A glycine, the one residue with no side chain, sits in the first turn of a helix on the target, a HIT domain-containing protein from the Terrabacteria group. Together with nearby alanines it forms a low, open surface, against which a 63-residue minibinder is modelled. The structures and binding effects described here are all computed, and none has been measured.

Target sequence: MPDECSLCHPDLAPKLMTSEAWMLILNHNQNLLGKCFLALNRHLEAVTALTTEEWLDLQVHLRRATDMLISAFQPDHFNYAFLQNQDRHVHLHIMPRYAAPRTFGGSTFIDPDYPSHYAVPAPVHRLPTGQFAALAGYLQQRLQ

Starting binder sequence: NNLTIEEKVDELFEEVKEYYEEGDDEGAEKIYEKFLKKNKKNYSTALQIIAKVFEKLEENDLI

The two are predicted to dock like this:
């Protein structure tokens, strides 16, 4: 239902950037440091119904998002997934993967399953509000 | 609400800095939570303001 879809009401989401077709949103669960997703600017539930223009815009902005994460944290690998199990609105998960720990804001972030499949369900690592905001700002500064 | 972003940053910084000076990080976090609740319709902007407060805290060696 579009009215109940949180991604259709993005003013309430921690947006890092927007493009013509996509929004880059930082995940509240930071079990993988910098984990974020690109959500489509319109309600669509089938990835195969994306237009050519939407795919091309995704290509450009996925590159920007991964360059941001490389600049910020030098991840060793990336996983990408369209899953949409709970939220059917099209969004592409961007999961940076780490061979060694990273530190941000006094917290340590470990990818314990690297290089194997990321954990499902994701273990929970929620940052305190101020630290989450600091992470979002740090990433935004690297979106060039 | 008529304040510029920089004025909101300065106001929030002044509100939280005493908590950090006393080592009360949890108290500061409650202030940030209240700030986000008051600014729910402008959530991304509110996060940016908090992020700028953290920059000021670092510049002042409070974190």
């Amino acid at each position: 239902m579009p009215d109940e879809c949180s991604l259709c009401h993005p003013d309430l989401a921690p947006k890092l950037m927007t493009s013509e077709a996509w929004m880059l949103i930082l995940n509240h669960n930071q079990n993988l440091l910098g984990k974020c997703f690109l959500a489509l600017n319109r309600h669509l539930e089938a990835v195969t119904a994306l237009t050519t223009e939407e795919w091309l815009d995704l290509q450009v902005h996925l590159r920007r998002a991964t360059d941001m994460l490389i600049s910020a944290f030098q991840p060793d690998h990336f996983n990408y997934a369209f899953l949409q199990n709970q939220d059917r609105h099209v969004h592409l998960h961007i999961m940076p993967r780490y061979a060694a720990p990273r530190t941000f804001g006094g917290s340590t972030f470990i990818d314990p399953d690297y290089p194997s499949h990321y954990a499902v369900p994701a273990p929970v690592h929620r940052l305190p509000t101020g630290q989450f905001a600091a992470l979002a700002g740090y990433l935004q500064q690297r979106l060039q | 609400n008529n304040l510029t972003i920089e004025e909101k940053v300065d106001e929030l910084f002044e509100e939280v800095k005493e908590y950090y000076e006393e080592g009360d990080d949890e108290g500061a976090e409650k202030i940030y939570e209240k700030f986000l609740k008051k600014n729910k319709k402008n959530y991304s902007t509110a996060l940016q303001i908090i992020a700028k407060v953290f920059e000021k805290l670092e510049e002042n060696d409070l974190i």

That glycine is the target's Gly130. The binder's second helix lies beside it, while its third runs along the target's Ala133 and Ala134 toward Gln141. Each variant carries one edit to the binder and is compared with the template, the best design so far, which is initially the starting sequence.

What does p.Glu29Arg do? Glu29, in the binder's second helix, rests on the target's Pro128 and hydrogen-bonds to the backbone of Thr129 and Gly130.

Result: Predicted affinity falls, and no reliable pose emerges. The first turn of a helix exposes backbone NH groups, which suit a negatively charged acceptor such as glutamate. Arginine, a positive donor, probably cannot take over that role.

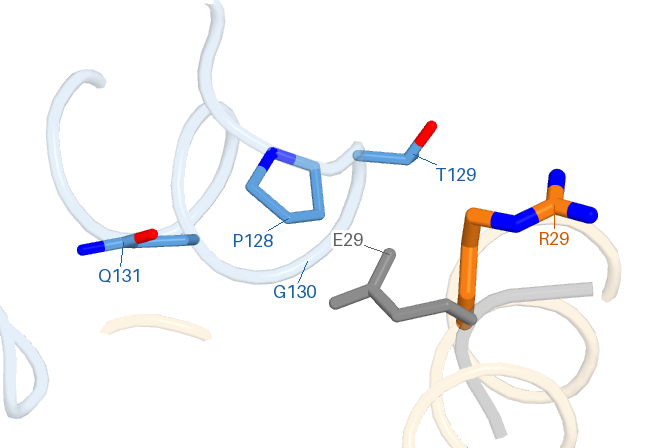
The p.Glu29Arg edit, with the old side chain in gray, the new one in orange and the target's Pro128, Thr129, Gly130 and Gln131 in blue. Here and below, any dashes link polar atoms that lie close in one sampled model; the text counts only contacts that most of the models share.

How does p.Glu29Leu fare, with a hydrocarbon replacing the glutamate that touches the target's Pro128, Thr129 and Gly130?

Result: The modelled interaction gets weaker, and the binder's placement becomes uncertain. Leucine could in principle pack against proline, but it offers the backbone no hydrogen-bond partner.

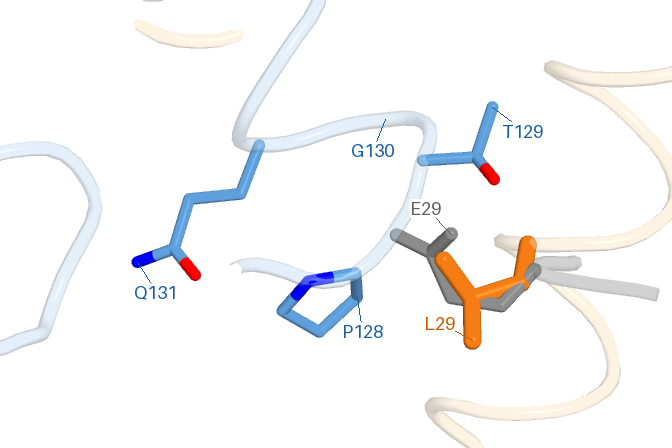
The p.Glu29Leu edit beside target residues Pro128 to Gln131.

What follows from p.Glu55Asn? Glu55, in the binder's third helix, hydrogen-bonds to the target's Gln141.

Result: The edit is predicted to be tolerated, without a gain that would change the template. The shorter Asn55 only grazes Gln141, suggesting that the original bond contributes little.

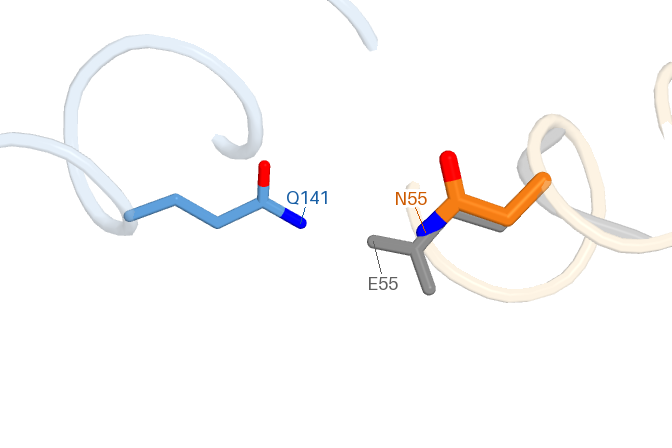
The p.Glu55Asn edit with the target's Gln141.

What happens with p.Glu29Tyr, which puts a phenol ring where glutamate bonds to the backbone of the target's Thr129 and Gly130?

Result: Predicted binding is weaker, with no dependable pose. Tyrosine can hydrogen-bond, but a neutral hydroxyl on a bulky ring is probably a poor substitute for a carboxylate.

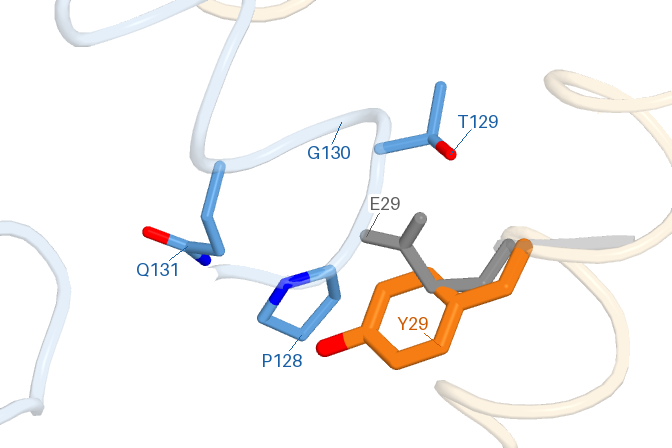
The p.Glu29Tyr variant laid onto the earlier design's pose, with target residues Pro128 to Gln131.

What is the effect of p.Lys41Arg? Lys41, in a binder loop, just brushes the target's Asp11.

Result: Predicted affinity is essentially unchanged, so the template stays. Arg41 keeps the positive charge but makes no lasting target contact, as might be expected at the fringe of an interface.

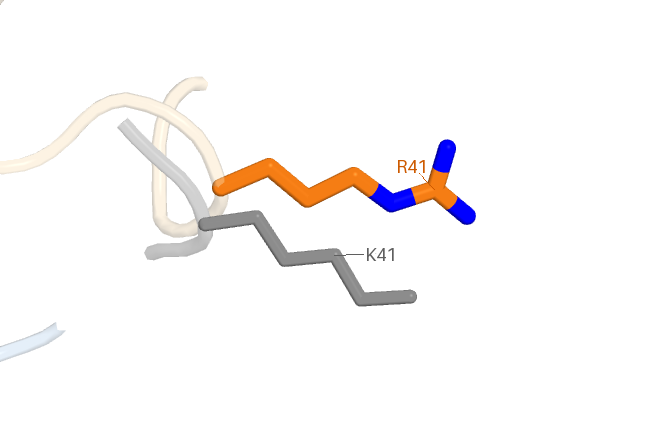
The p.Lys41Arg edit, with no target residue near enough to be drawn.

How does p.Glu29Lys turn out, with an amine replacing the carboxylate that meets the backbone of the target's Thr129 and Gly130?

Result: The modelled interaction gets much weaker, and no trustworthy pose is found. Lysine cannot accept those hydrogen bonds, and its charge probably opposes the partial positive charge at the helix's start. Why it does worse than arginine is unclear.

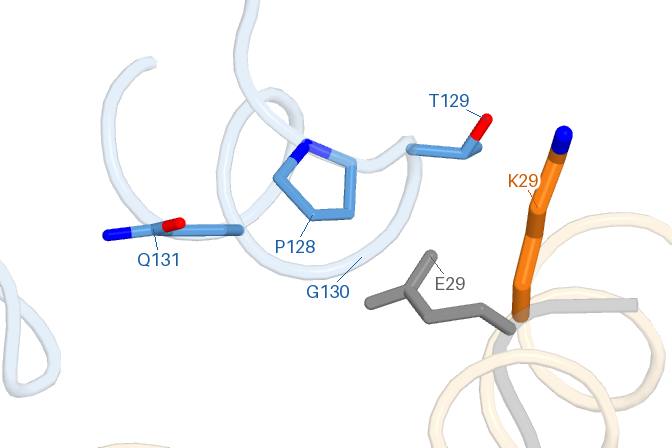
The p.Glu29Lys edit near target residues Pro128 to Gln131.

What comes of p.Ala51Lys? Ala51, in the binder's third helix, lightly touches the target's Ala133 and Gly137.

Result: This edit is predicted to weaken binding. Lys51 packs against the target's Gly137 and Tyr138 and hydrogen-bonds to Gln141, and the binder shifts. Its Glu33, Ser44 and Leu47 gain contacts with the target's Thr129, Gln140 and Ala136 respectively, while its Tyr32 and Leu36 leave Thr129 and its Tyr43 leaves Leu12. The contacts alone do not explain the decline, though a long side chain may be awkward to fit between closely packed helices.

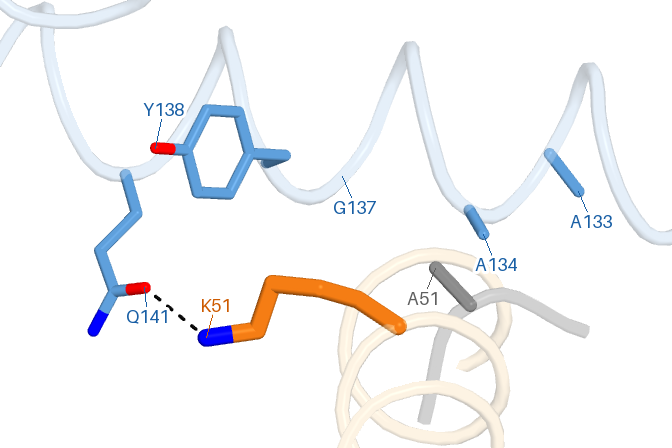
The p.Ala51Lys edit among the target's Ala133, Ala134, Gly137, Tyr138 and Gln141.

What does p.Glu55His do, swapping the glutamate bonded to the target's Gln141 for an imidazole ring?

Result: Predicted affinity falls. His55 has no persistent target contact. Since asparagine also gives up the bond and is tolerated, that loss is an insufficient explanation, and the cause remains open.

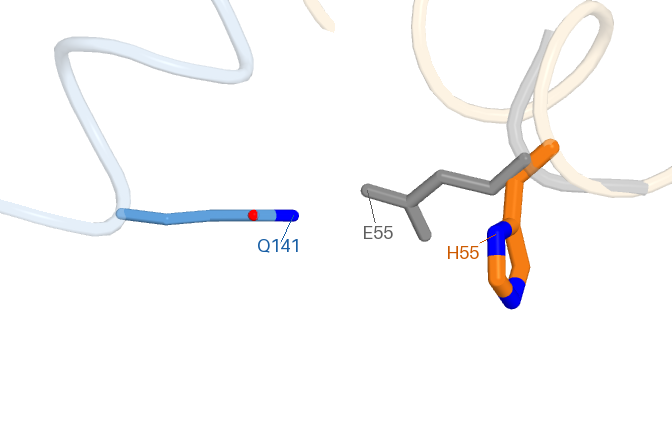
The p.Glu55His edit with the target's Gln141.

What is the outcome of p.Ile50Asp? Ile50, in the binder's third helix, packs against the target's Ala133.

Result: Predicted binding is far weaker, and the binder finds no convincing placement. Pressing a carboxylate against an alanine methyl group would strip it of water without supplying a polar partner, which is the likely cost.

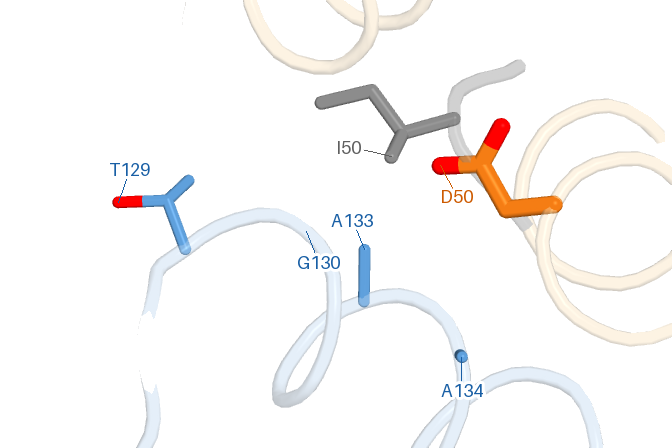
The p.Ile50Asp edit facing the target's Thr129, Gly130, Ala133 and Ala134.

How does p.Glu29Phe behave, with a plain aromatic ring replacing the glutamate at the target's Pro128, Thr129 and Gly130?

Result: The edit is predicted to be severely damaging, and the pose is unresolved. Phenylalanine adds bulk and cannot accept the backbone bonds. Every replacement tried here lacks the carboxylate, which points to that group as the important feature.

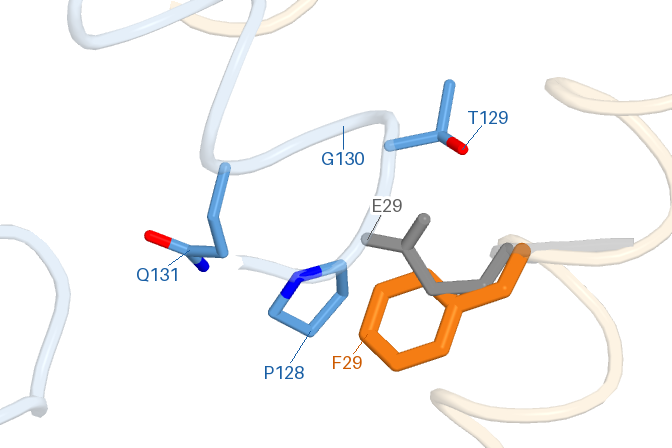
The p.Glu29Phe variant laid onto the earlier design's pose, near target residues Pro128 to Gln131.

What happens when p.Glu55Gly removes the side chain that hydrogen-bonds to the target's Gln141?

Result: The modelled interaction holds about level, and the template is retained. Gly55 makes no regular contact with the target, further evidence that this bond is dispensable.

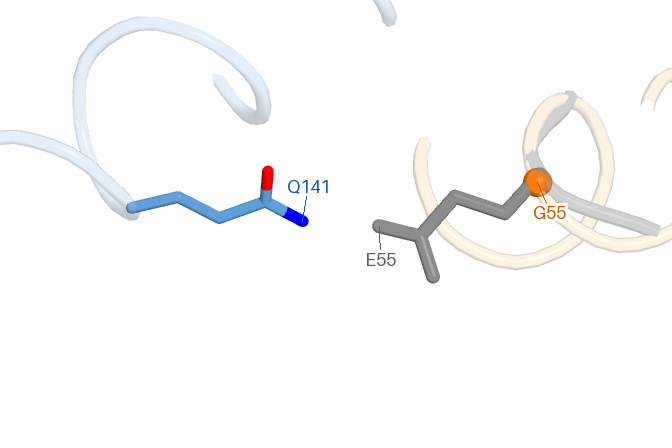
The p.Glu55Gly edit with the target's Gln141.

What follows from p.Ile50Tyr, which enlarges the side chain resting on the target's Ala133?

Result: Predicted affinity falls sharply, leaving no credible pose. This flat patch seems to offer no pocket for a ring, so tyrosine may hold the helices apart.

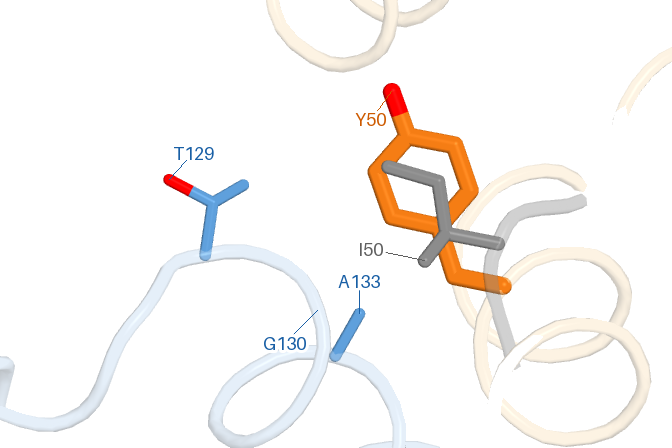
The p.Ile50Tyr edit opposite the target's Thr129, Gly130 and Ala133.

What does p.Lys41Ser do, trading the loop lysine that skims the target's Asp11 for a small, neutral residue?

Result: Predicted binding is about the same, and the edit is not kept. Ser41 also only skims Asp11, so neither length nor charge appears to matter much here.

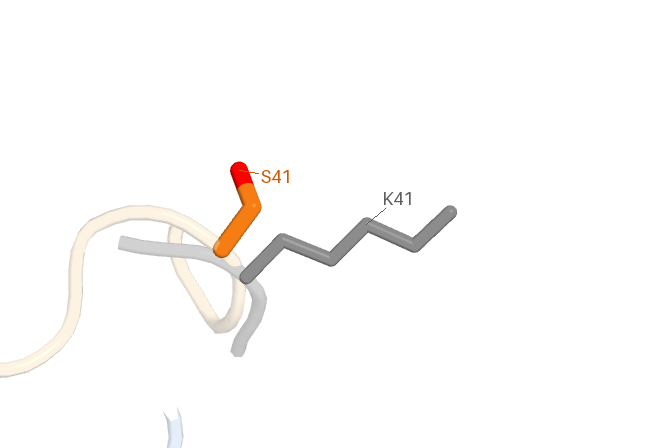
The p.Lys41Ser edit, with no target residue close enough to show.

How does p.Glu55Pro fare at the helical position that bonds to the target's Gln141?

Result: The change is predicted to weaken binding greatly, and no pose can be trusted. Because glycine is tolerated, the likely problem is the backbone. Proline lacks the NH needed for helical hydrogen bonding and may distort the binder's third helix.

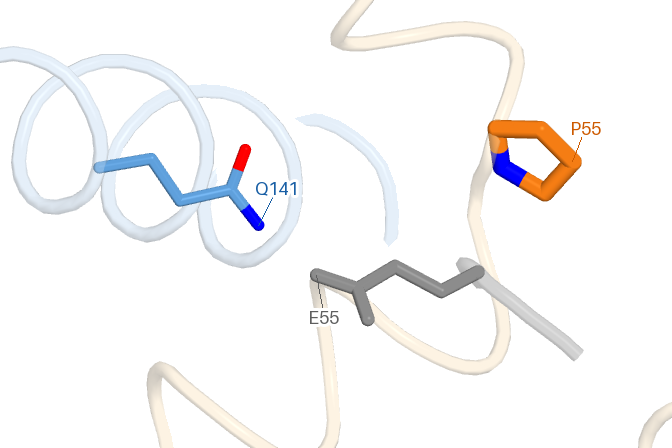
The p.Glu55Pro variant laid onto the earlier design's pose, with the target's Gln141.

What is the effect of p.Ile50Glu, which puts an acid longer than aspartate where isoleucine meets the target's Ala133?

Result: The modelled interaction gets far weaker, without a settled pose. The extra reach offers no rescue, presumably because the charge still faces a nonpolar surface.

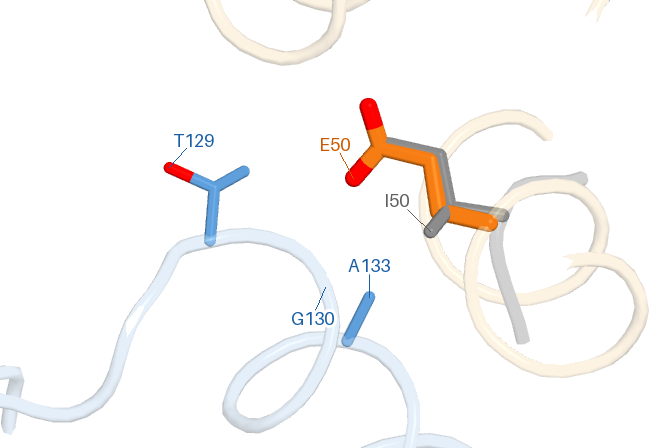
The p.Ile50Glu edit beside the target's Thr129, Gly130 and Ala133.

What comes of p.Tyr32Asn? Tyr32, in the binder's second helix, lies against the target's Thr129 and Gly130.

Result: The edit is predicted to be damaging, and the binding position is left in doubt. A small polar amide probably cannot cover the exposed glycine as a broad ring does.

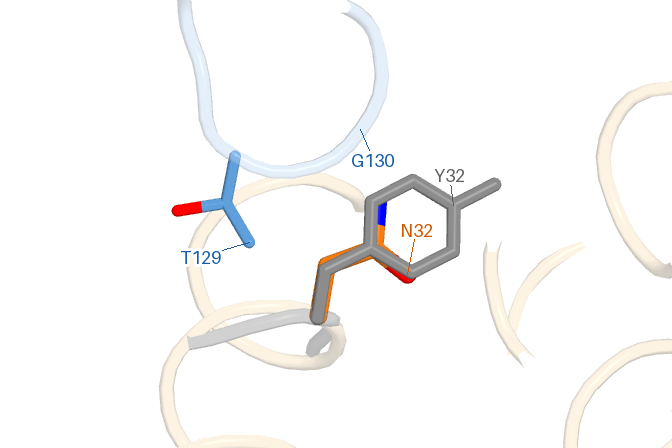
The p.Tyr32Asn edit with the target's Thr129 and Gly130.

What does p.Ile50Val do, trimming one carbon from the side chain that packs against the target's Ala133?

Result: Predicted affinity rises sharply, and this variant becomes the template. Val50 contacts both Ala133 and Ala134 as the pose shifts. The binder's Glu29 gains a backbone hydrogen bond to the target's Gln131, its Glu33 meets Thr129, and its Leu36 moves from Thr129 to Ala133. Its Tyr32 loses Thr129 and its Tyr43 loses Leu12. Valine stays nonpolar, unlike the acids, and is smaller than isoleucine or tyrosine, which probably lets the helices sit together more snugly.

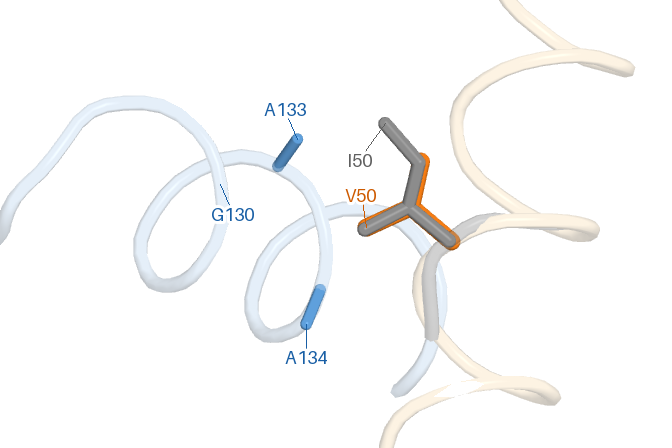
The p.Ile50Val edit, with the old binder laid onto the new pose and the target's Gly130, Ala133 and Ala134 drawn.

How does p.Tyr32Val turn out on the Val50 template, where Tyr32 rests on the target's Gly130?

Result: Predicted binding is weaker, so tyrosine stays. Val32 still touches Gly130, and the binder's Glu29 now packs there too, but its Phe54 loses the target's Gly105. As with asparagine, the smaller side chain likely gives less cover than the ring.

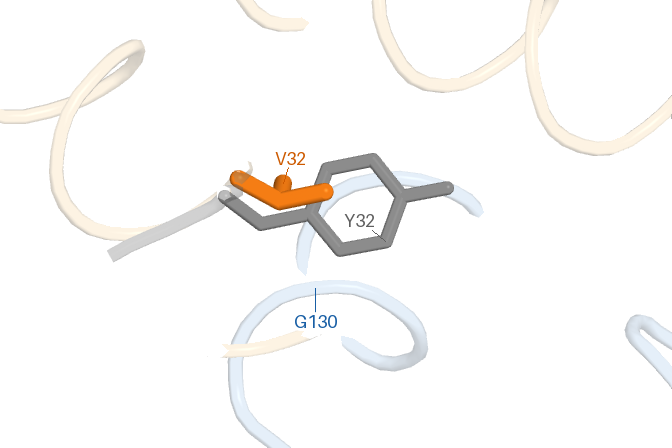
The p.Tyr32Val edit next to the target's Gly130.

What happens with p.Leu47Gln on the Val50 template? Leu47, in the binder's third helix, packs against the target's Ala133 and Ala136.

Result: The edit is predicted to be advantageous and is carried forward. Gln47 keeps the Ala133 contact and hydrogen-bonds to the target's Gln140. The binder's Gln48 also gains packing on Gln140 and its Glu29 on Gly130, while its Val50 lets go of Ala133. Glutamine may suit this border between nonpolar and polar surface because its stem can pack while its amide bonds.

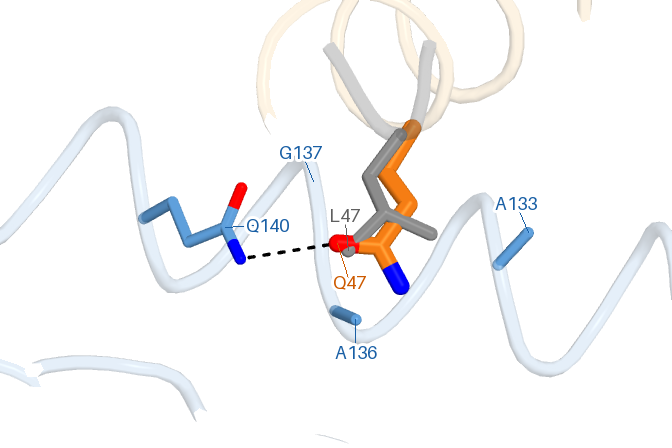
The p.Leu47Gln edit with the target's Ala133, Ala136, Gly137 and Gln140.

The best design overall is p.Leu47Gln/p.Ile50Val. Its predicted binding is far stronger than that of the starting design, and its interface is modelled with confidence.

Final binder sequence: NNLTIEEKVDELFEEVKEYYEEGDDEGAEKIYEKFLKKNKKNYSTAQQIVAKVFEKLEENDLI

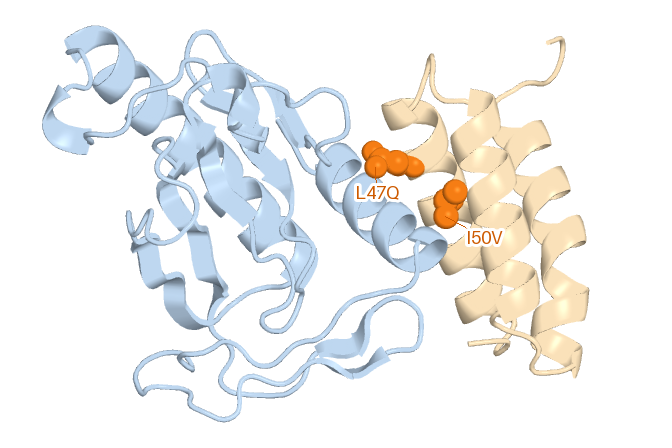
The whole final complex, with the target in pale blue, the binder in pale orange and the side chains that differ from the start as orange spheres.

The predictions favor a binder that caps the start of the target's helix and lies close along its face. Glutamate at binder position 29 supplies the cap, accepting backbone hydrogen bonds from the target's Thr129, Gly130 and Gln131. They favor tyrosine's broad ring at 32 over the target's Gly130, a compact nonpolar valine at 50 against Gly130 and Ala134, and a small alanine at 51 against Ala134, Gly137 and Tyr138. At 47, they favor glutamine, which packs on the target's Ala133 and bonds to Gln140.

Other binder residues complete the modelled interface, though no edit tests them. Glu33 and Leu36 meet the target's Thr129 and Ala133 respectively, Ser44 and Gln48 meet Gln140, Phe54 spans Gly105, Gly130, Gln131 and Ala134, and Ile63 touches Gly105 and Gly106. Binder position 41 accepts arginine or serine, and 55 accepts asparagine or glycine, with little predicted effect.

The predictions argue against positive or hydrophobic replacements at 29, smaller side chains at 32, acids or a bulky ring at 50, lysine at 51, and histidine or especially proline at 55.